Designing a nanobody against a hybrid cluster protein-associated redox disulfide domain protein

The target, a hybrid cluster protein-associated redox disulfide domain protein from Oscillospiraceae (possibly one domain of it): MDFKVTEDTIIGDIMDADETTAEYFLEMGMHCLFCPSSRGETVAQACEVHGVDPKELIAKLNAHFAG

The starting nanobody, numbered sequentially along the chain: EVQLQASGGGLVQAGGSLRLSCAASGRLSDLLFVAWFRQAPGKEREFVTAIVLRNDTTSYTDSVKGRFTISRDNAKNTVYLEMNSLKPEDTAVYYCATLPRNSRRRGGGLRENLYWGQGTQVTVSS

The predicted pose of the binder on its target:
């Protein structure tokens, strides 16, 4: 799997790649992933709204996709 | 194949308390998270709270923080929502939902791929 997550990656694309990643978003307190309008946000945008450090979330997601 | 059954709703006065239960047909360890949503008449179903079952990390929508508590009992394969200091605006049908660790559903959004329990009505009178 070559999917890579950065601050510019769109939330909806992450969910489409693997919806089981939802647990990592919830661990960070980011429940906006359940809202259809949030699918178009970047990782950076969503993290800013929730006061979350994008580096921590990105590390979790990329570890997941590396496998 | 996982089935959820929500229960514990009812009529309560403002300021009162209720505890909802979400019983799973299988082991909670086979699920990624359990989340509660609610839907008031004429409104979209909205997120309330979730518990990540790997590590018990919880999250809450702002309007319920400090009033609602989500927890679990592995022996009973049940997740609870303890609701305190209830307000008329908490009136809604409450649903629990989950995503299995082995989920392979495709297409649509995350909300569409969740496994939903039947709703339980909570009515808070003033």
């Amino acid at each position: 799997m070559d999917f890579k997550v950065t601050e510019d990656t769109i939330i909806g694309d992450i969910m489409d790649a693997d919806e089981t990643t939802a647990e990592y978003f919830l661990e960070m307190g980011m429940h906006c992933l359940f809202c259809p309008s949030s699918r178009g946000e970047t990782v950076a945008q969503a993290c800013e709204v929730h006061g979350v450090d994008p580096k921590e979330l990105i590390a979790k997601l990329n570890a997941h996709f590396a496998g | 194949e996982v089935q959820l059954q929500a229960s514990g709703g009812g009529l309560v006065q403002a300021g009162g308390s209720l505890r909802l239960s979400c019983a799973a047909s299988g082991r909670l360890s086979d699920l990624l998270f359990v989340a509660w949503f609610r839907q008031a008449p004429g409104k979209e179903r909205e997120f309330v709270t979730a518990i990540v079952l790997r590590n018990d990390t919880t999250s809450y929508t702002d309007s319920v923080k400090g009033r609602f508590t989500i927890s679990r009992d592995n022996a009973k394969n049940t997740v609870y929502l303890e609701m305190n200091s209830l307000k008329p605006e908490d009136t809604a049908v409450y649903y629990c939902a989950t995503l299995p660790r082995n989920s392979r559903r495709r297409g649509g959004g995350l909300r569409e791929n969740l496994y939903w329990g039947q709703g339980t009505q909570v009515t808070v009178s003033s």

Every structure and outcome here is a computed prediction, and nothing has been measured.

1. The first mutant has tryptophan in place of Arg54 in CDR2, and tyrosine in place of both Leu110 and Asn113 in CDR3. Arg54 forms salt bridges with the target's Glu23 and Glu27, Leu110 rests against its Ala22, Leu33 and Phe34, and Asn113 hydrogen-bonds to its Glu19. Predicted affinity decreases sharply, and the starting design stays. The model finds no reliable binding mode. Losing the salt bridges or burying a tyrosine hydroxyl could each be responsible.

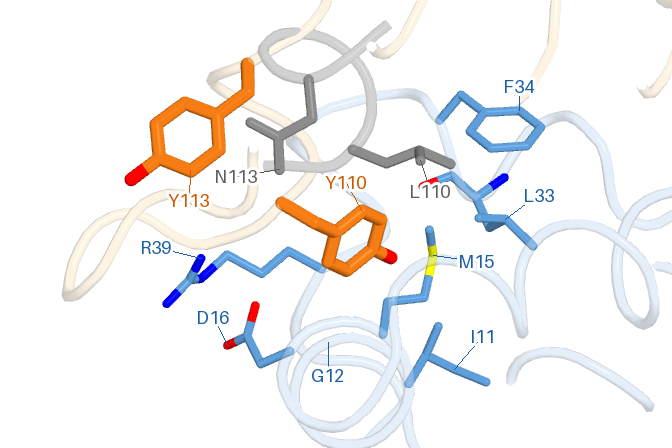
Tyrosine in place of Leu110 and Asn113 near target Met15, Leu33 and Phe34, with old side chains gray, new ones orange and target residues blue. The close-ups each come from a single predicted structure, whose polar contacts are dashed; a bond that most other predictions lack is treated as absent in the text.

2. Next come isoleucine in place of Leu32 in CDR1, which contacts target Thr20 and Glu23, and tyrosine in place of Arg105 in CDR3, which grazes target Glu19. Predicted binding is essentially unchanged, so neither is kept. Ile32 makes the same contacts as leucine, and Tyr105 hydrogen-bonds to target Asp16. Small packing losses at binder Val52 and Leu110 may offset that gain.

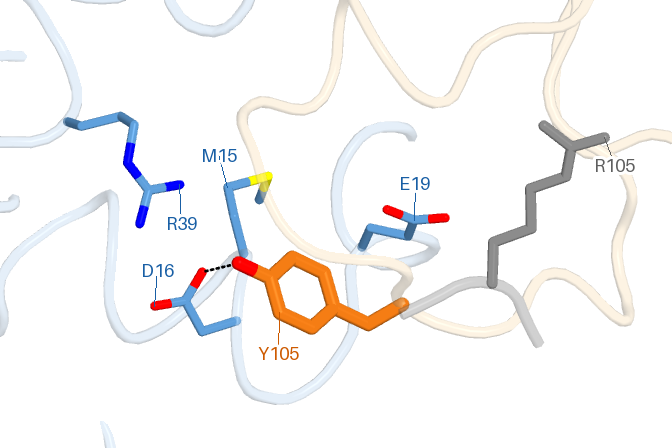
Tyrosine in place of Arg105, with target Asp16 and Glu19.

3. This mutant puts lysine in place of both Val52, which lies against target Leu26 and Glu27, and Leu110, on the target's Ala22, Leu33 and Phe34. It is expected to be a much weaker binder and is dropped. No dependable pose emerges. Both swaps bring a charge to hydrophobic contacts, where shedding its water is probably costly.

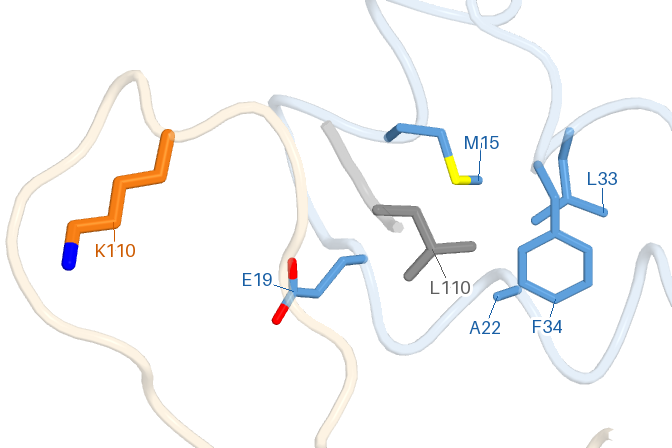
Lysine in place of Leu110, overlaid on the earlier pose near target Ala22, Leu33 and Phe34.

4. Here aspartate goes in place of Asn55, a hydrogen-bond partner of target Glu27, and methionine in place of Arg111, which only brushes target Phe34. The model rates binding about as likely as before, and the starting design stands. Asp55 sits near the like charge of Glu27, while Met111 settles against Phe34 and binder Arg101 gains a salt bridge to target Glu23. Repulsion and new contacts may roughly cancel.

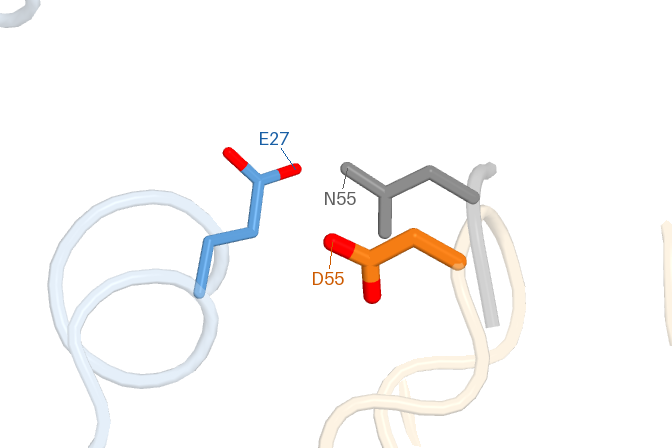
Aspartate in place of Asn55, beside target Glu27.

5. Three swaps come together: proline in place of Phe33, leucine in place of Gly108 and arginine in place of Leu110. Phe33 covers target Leu26 and Phe34, Gly108 skims target Asp16, and Leu110 sits in its hydrophobic site. The combination is predicted to impair binding severely and is discarded. The model cannot place it reliably. Removing the ring and charging position 110 plausibly spoil the grip around the target's Phe34.

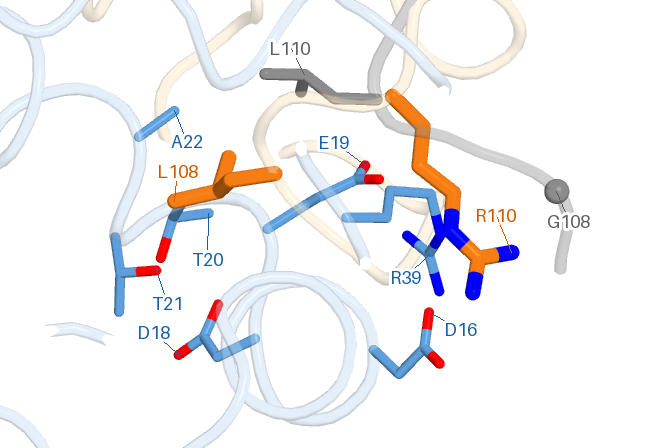
Arginine in place of Leu110 and leucine in place of Gly108, overlaid on the earlier pose near target Asp16, Glu19 and Arg39.

6. Now try glycine in place of Leu32, isoleucine in place of Arg54 and proline in place of Leu114. On the target, the old residues touch Thr20 and Glu23, Glu23 and Glu27, and Phe34, respectively. This mutant is far less likely to bind, by the model, and is set aside. Its pose is uncertain. Isoleucine cannot form salt bridges, but glycine and proline may also disturb their loops.

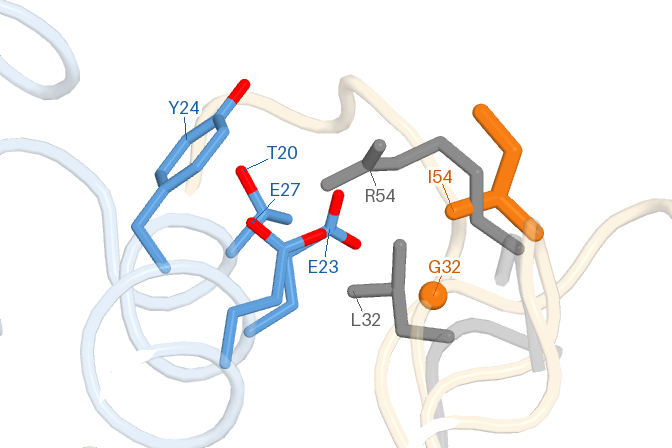
Isoleucine in place of Arg54 and glycine in place of Leu32, with target Thr20, Glu23 and Glu27.

7. Within CDR3, phenylalanine goes in place of Leu99, which contacts target Glu19, and arginine in place of Gly108, at the fringe of target Asp16. Predicted affinity holds about level, and neither swap is adopted. Phe99 also reaches target Thr20, but Arg108 finds no lasting partner. Binder Asn55 and Ser103 lose their hydrogen bonds, perhaps balancing the added packing.

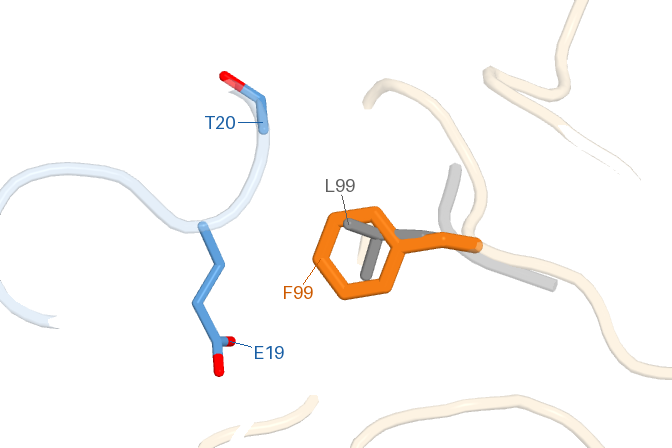
Phenylalanine in place of Leu99, with target Glu19 and Thr20.

8. This mutant has alanine in place of Ser59, which lightly touches target Leu26 and Gly29, and lysine in place of Arg105, marginally in contact with target Glu19. It is predicted to bind about as tightly as the starting design, which remains the best so far. Ala59 rests on Gly29, and Lys105 makes no persistent contact. Neither original side chain seems to contribute much here.

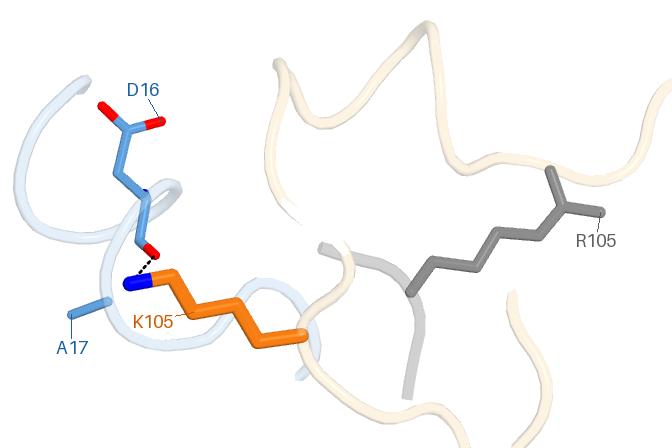
Lysine in place of Arg105 near target Asp16 and Ala17, with the old binder overlaid on the new pose.

9. The swaps are alanine in place of Leu32, arginine in place of Thr57 and methionine in place of Arg111. Leu32 contacts target Thr20 and Glu23, Thr57 lies against target Glu27, and Arg111 grazes target Phe34. Predicted affinity increases, making this the best design so far, with all three carried forward. Ala32 nearly loses contact, Arg57 lies along Glu27, and Met111 packs against Phe34. Binder Phe33 and Val52 now reach target Glu23, though Asn55 and Ser103 lose their hydrogen bonds. Positive charge near a glutamate and a greasy side chain on a ring both make sense, but no swap is isolated.

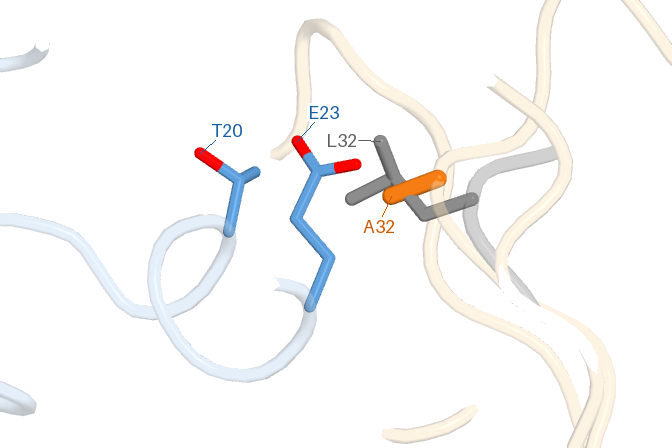
Alanine in place of Leu32, with target Thr20 and Glu23.

10. On that background, glycine goes in place of Asp56, which has no stable target contact, and histidine in place of Asn113, which hydrogen-bonds to target Glu19. The mutant is expected to be a stronger binder and becomes the best design so far. His113 keeps the Glu19 bond, Gly56 stays out of contact, and binder Asn55 and Ser103 regain their bonds to target Glu27 and Glu19. Removing a negative charge facing an acidic target may help, although the swapped residues' own contacts don't explain the gain.

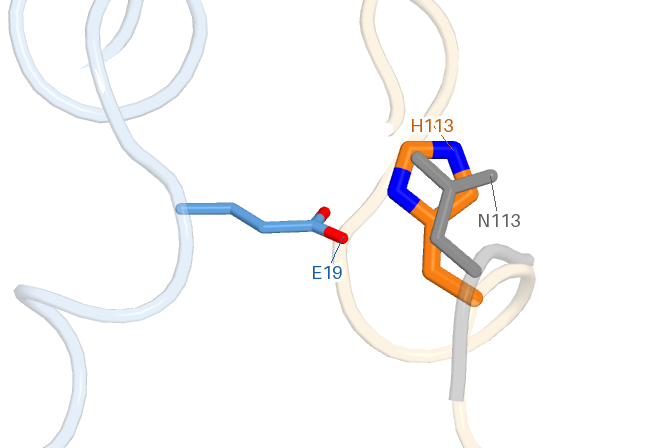
Histidine in place of Asn113, beside target Glu19.

11. Next are arginine in place of Ala32, lysine in place of Arg54 and aspartate in place of Asn55. Ala32 grazes target Glu23, Arg54 bridges the target's Glu23 and Glu27 while leaning on its Tyr24, and Asn55 bonds to Glu27. The model predicts much weaker binding, so none is kept. Arg32 gains a salt bridge to Glu23, but Lys54 hardly reaches either glutamate, and Asp55 puts like charge near Glu27. Lysine's single amino group apparently cannot replace arginine's broad guanidinium, which may outweigh the new bridge.

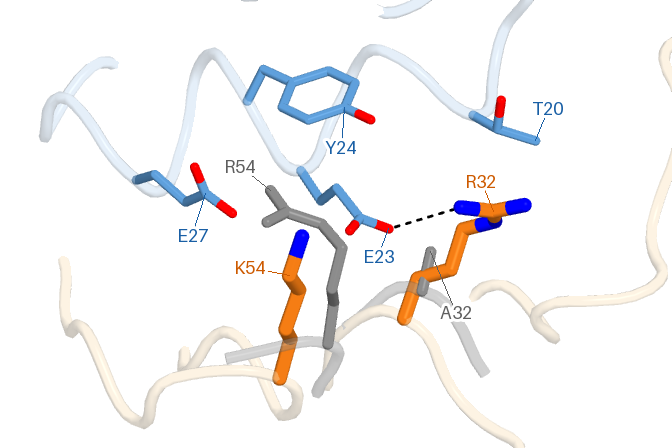
Lysine in place of Arg54 and arginine in place of Ala32, with target Glu23, Tyr24 and Glu27.

12. This mutant has serine in place of Arg57, which runs along target Glu27, and glutamate in place of Pro100, just touching target Thr20. It is predicted to bind more weakly and is not retained. Ser57 scarcely reaches Glu27, Glu100 adds no real contact, and binder Asn55 loses its Glu27 bond. Both swaps make the binder more negative, which probably suits this acidic surface poorly.

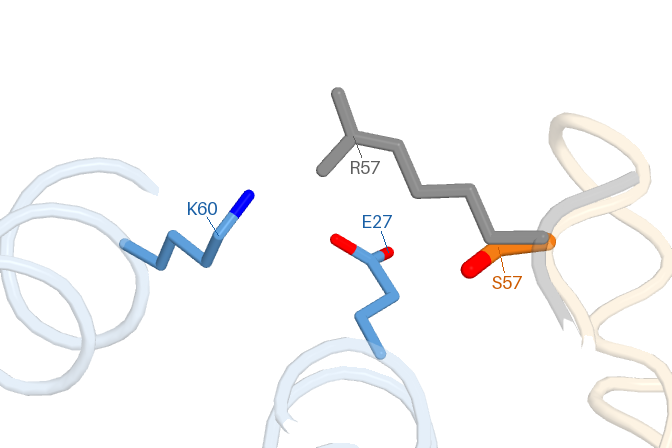
Serine in place of Arg57, with target Glu27 and Lys60.

13. Lysine in place of Arg54, the partner of target Glu23 and Glu27, now comes with phenylalanine in place of Ser59, which in this design hydrogen-bonds to the backbone of target Leu26. Predicted affinity decreases steeply, and the best design so far stands. No trustworthy pose is found. Lysine is again a suspect, but phenylalanine also removes a hydroxyl and may crowd the interface.

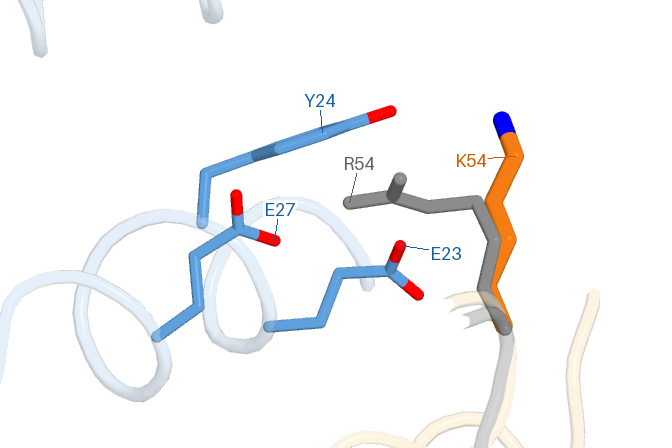
Lysine in place of Arg54, overlaid on the earlier pose near target Glu23, Tyr24 and Glu27.

14. Here leucine goes in place of Phe33, which covers target Leu26 and Phe34, and aspartate in place of Asn55, bonded to target Glu27. Binding becomes far less likely, by the model, and both swaps are dropped. The mutant has no convincing pose. Since Asp55 is tolerated in mutant 4, the lost ring is the likelier cause, though the background differs.

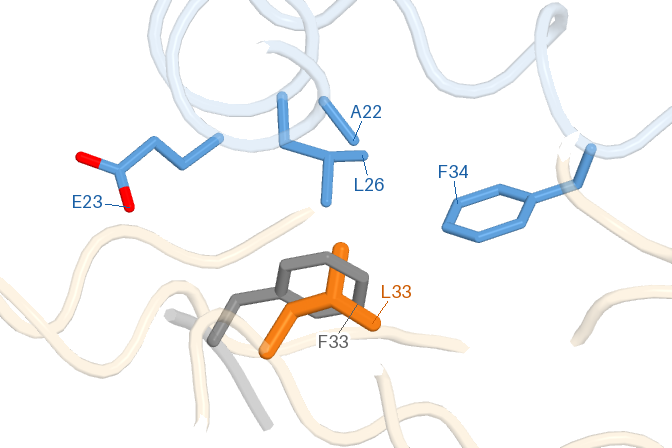
Leucine in place of Phe33, with target Leu26 and Phe34.

15. Valine goes in place of both Gly108, whose backbone now hydrogen-bonds to target Arg39, and Leu114, which contacts target Phe34. The pair is predicted to impair binding and is left behind. Val108 only skims Arg39, whose bond passes to binder Gly107, and Val114 falls short of the target. Lost packing or a strained loop might be responsible.

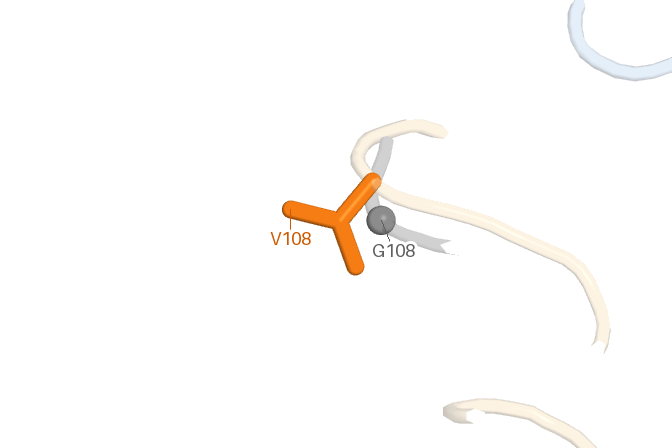
Valine in place of Gly108, with no target residue close enough to be drawn.

16. This mutant has aspartate in place of Gly109, which has no consistent target contact, and phenylalanine in place of Leu110, now touching target Leu33 and Phe34. It is predicted to bind more tightly and takes over as the best design so far. Phe110 keeps those contacts and extends to target Met15, Glu19 and Ala22, while Asp109 merely brushes target Pro36. Binder Gly108 and Leu114 lose their holds on target Arg39 and Phe34. Fuller filling of the hydrophobic site is the likely reason, although phenylalanine is not tested alone.

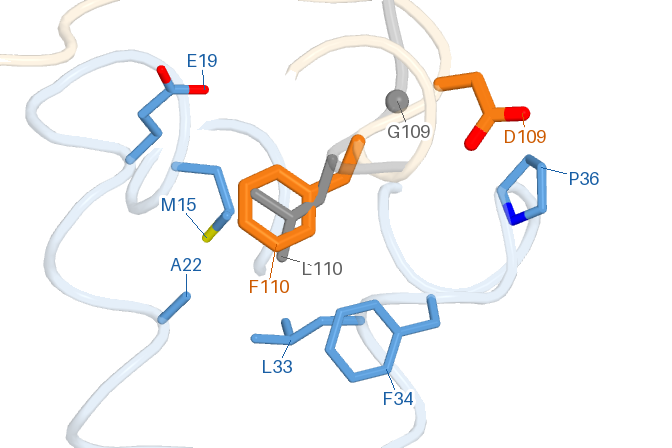
Phenylalanine in place of Leu110 and aspartate in place of Gly109, with target Met15, Ala22, Leu33, Phe34 and Pro36.

17. Valine goes in place of Phe33, on target Leu26 and Phe34, and serine in place of Arg54, bridging target Glu23 and Glu27. The result is expected to be a far weaker binder, and neither is kept. Val33 touches Glu23 and Leu26 but misses Phe34, while Ser54 forms no salt bridge. Binder Arg104 also loses its bridge to target Asp18. Both new side chains seem too short for their jobs.

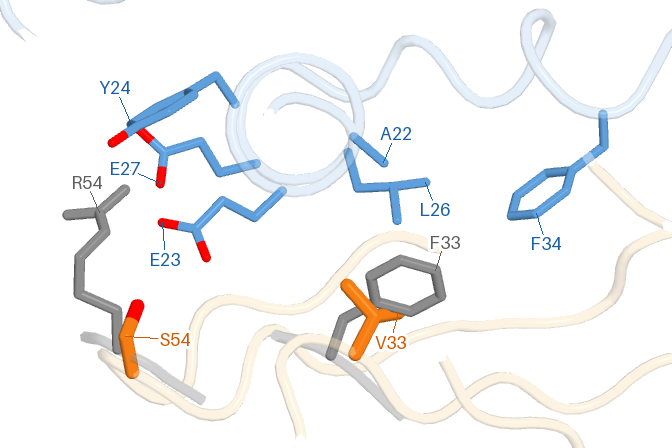
Valine in place of Phe33 and serine in place of Arg54, with target Glu23, Leu26, Glu27 and Phe34.

The best design overall is mutant 16, predicted to bind much more tightly than the start. It carries Ala32, Gly56, Arg57, Asp109, Phe110, Met111 and His113: EVQLQASGGGLVQAGGSLRLSCAASGRLSDLAFVAWFRQAPGKEREFVTAIVLRNGRTSYTDSVKGRFTISRDNAKNTVYLEMNSLKPEDTAVYYCATLPRNSRRRGGDFMEHLYWGQGTQVTVSS

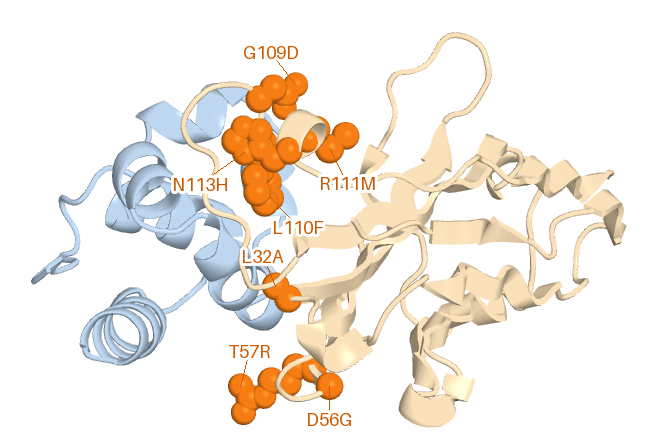
The whole final complex, with the target pale blue, the binder pale orange and side chains that differ from the start as orange spheres.

The predictions favor a binder that covers the target's hydrophobic patch and meets the neighboring acids with positive or hydrogen-bonding groups. Target Leu26 and Phe34 take the rings of binder Phe33 and framework Phe47, with Phe37 and Met111 also on Phe34. At binder position 110, phenylalanine best fills the site lined by target Met15, Ala22 and Leu33.

On the acidic side, the model favors arginine at binder position 54 for target Glu23 and Glu27, supported by Asn55, Arg57 and Arg101. Target Glu19 takes hydrogen bonds from binder Ser103 and His113, and target Asp18 pairs with binder Arg104. Binder position 32 can be as small as alanine.

The predictions argue against replacing the binder's Arg54, even with lysine, giving up the ring at 33, putting a positive charge or tyrosine at 110, or adding negative charge near the target's glutamates. Every mutant combines swaps, so these preferences are inferred from recurring patterns.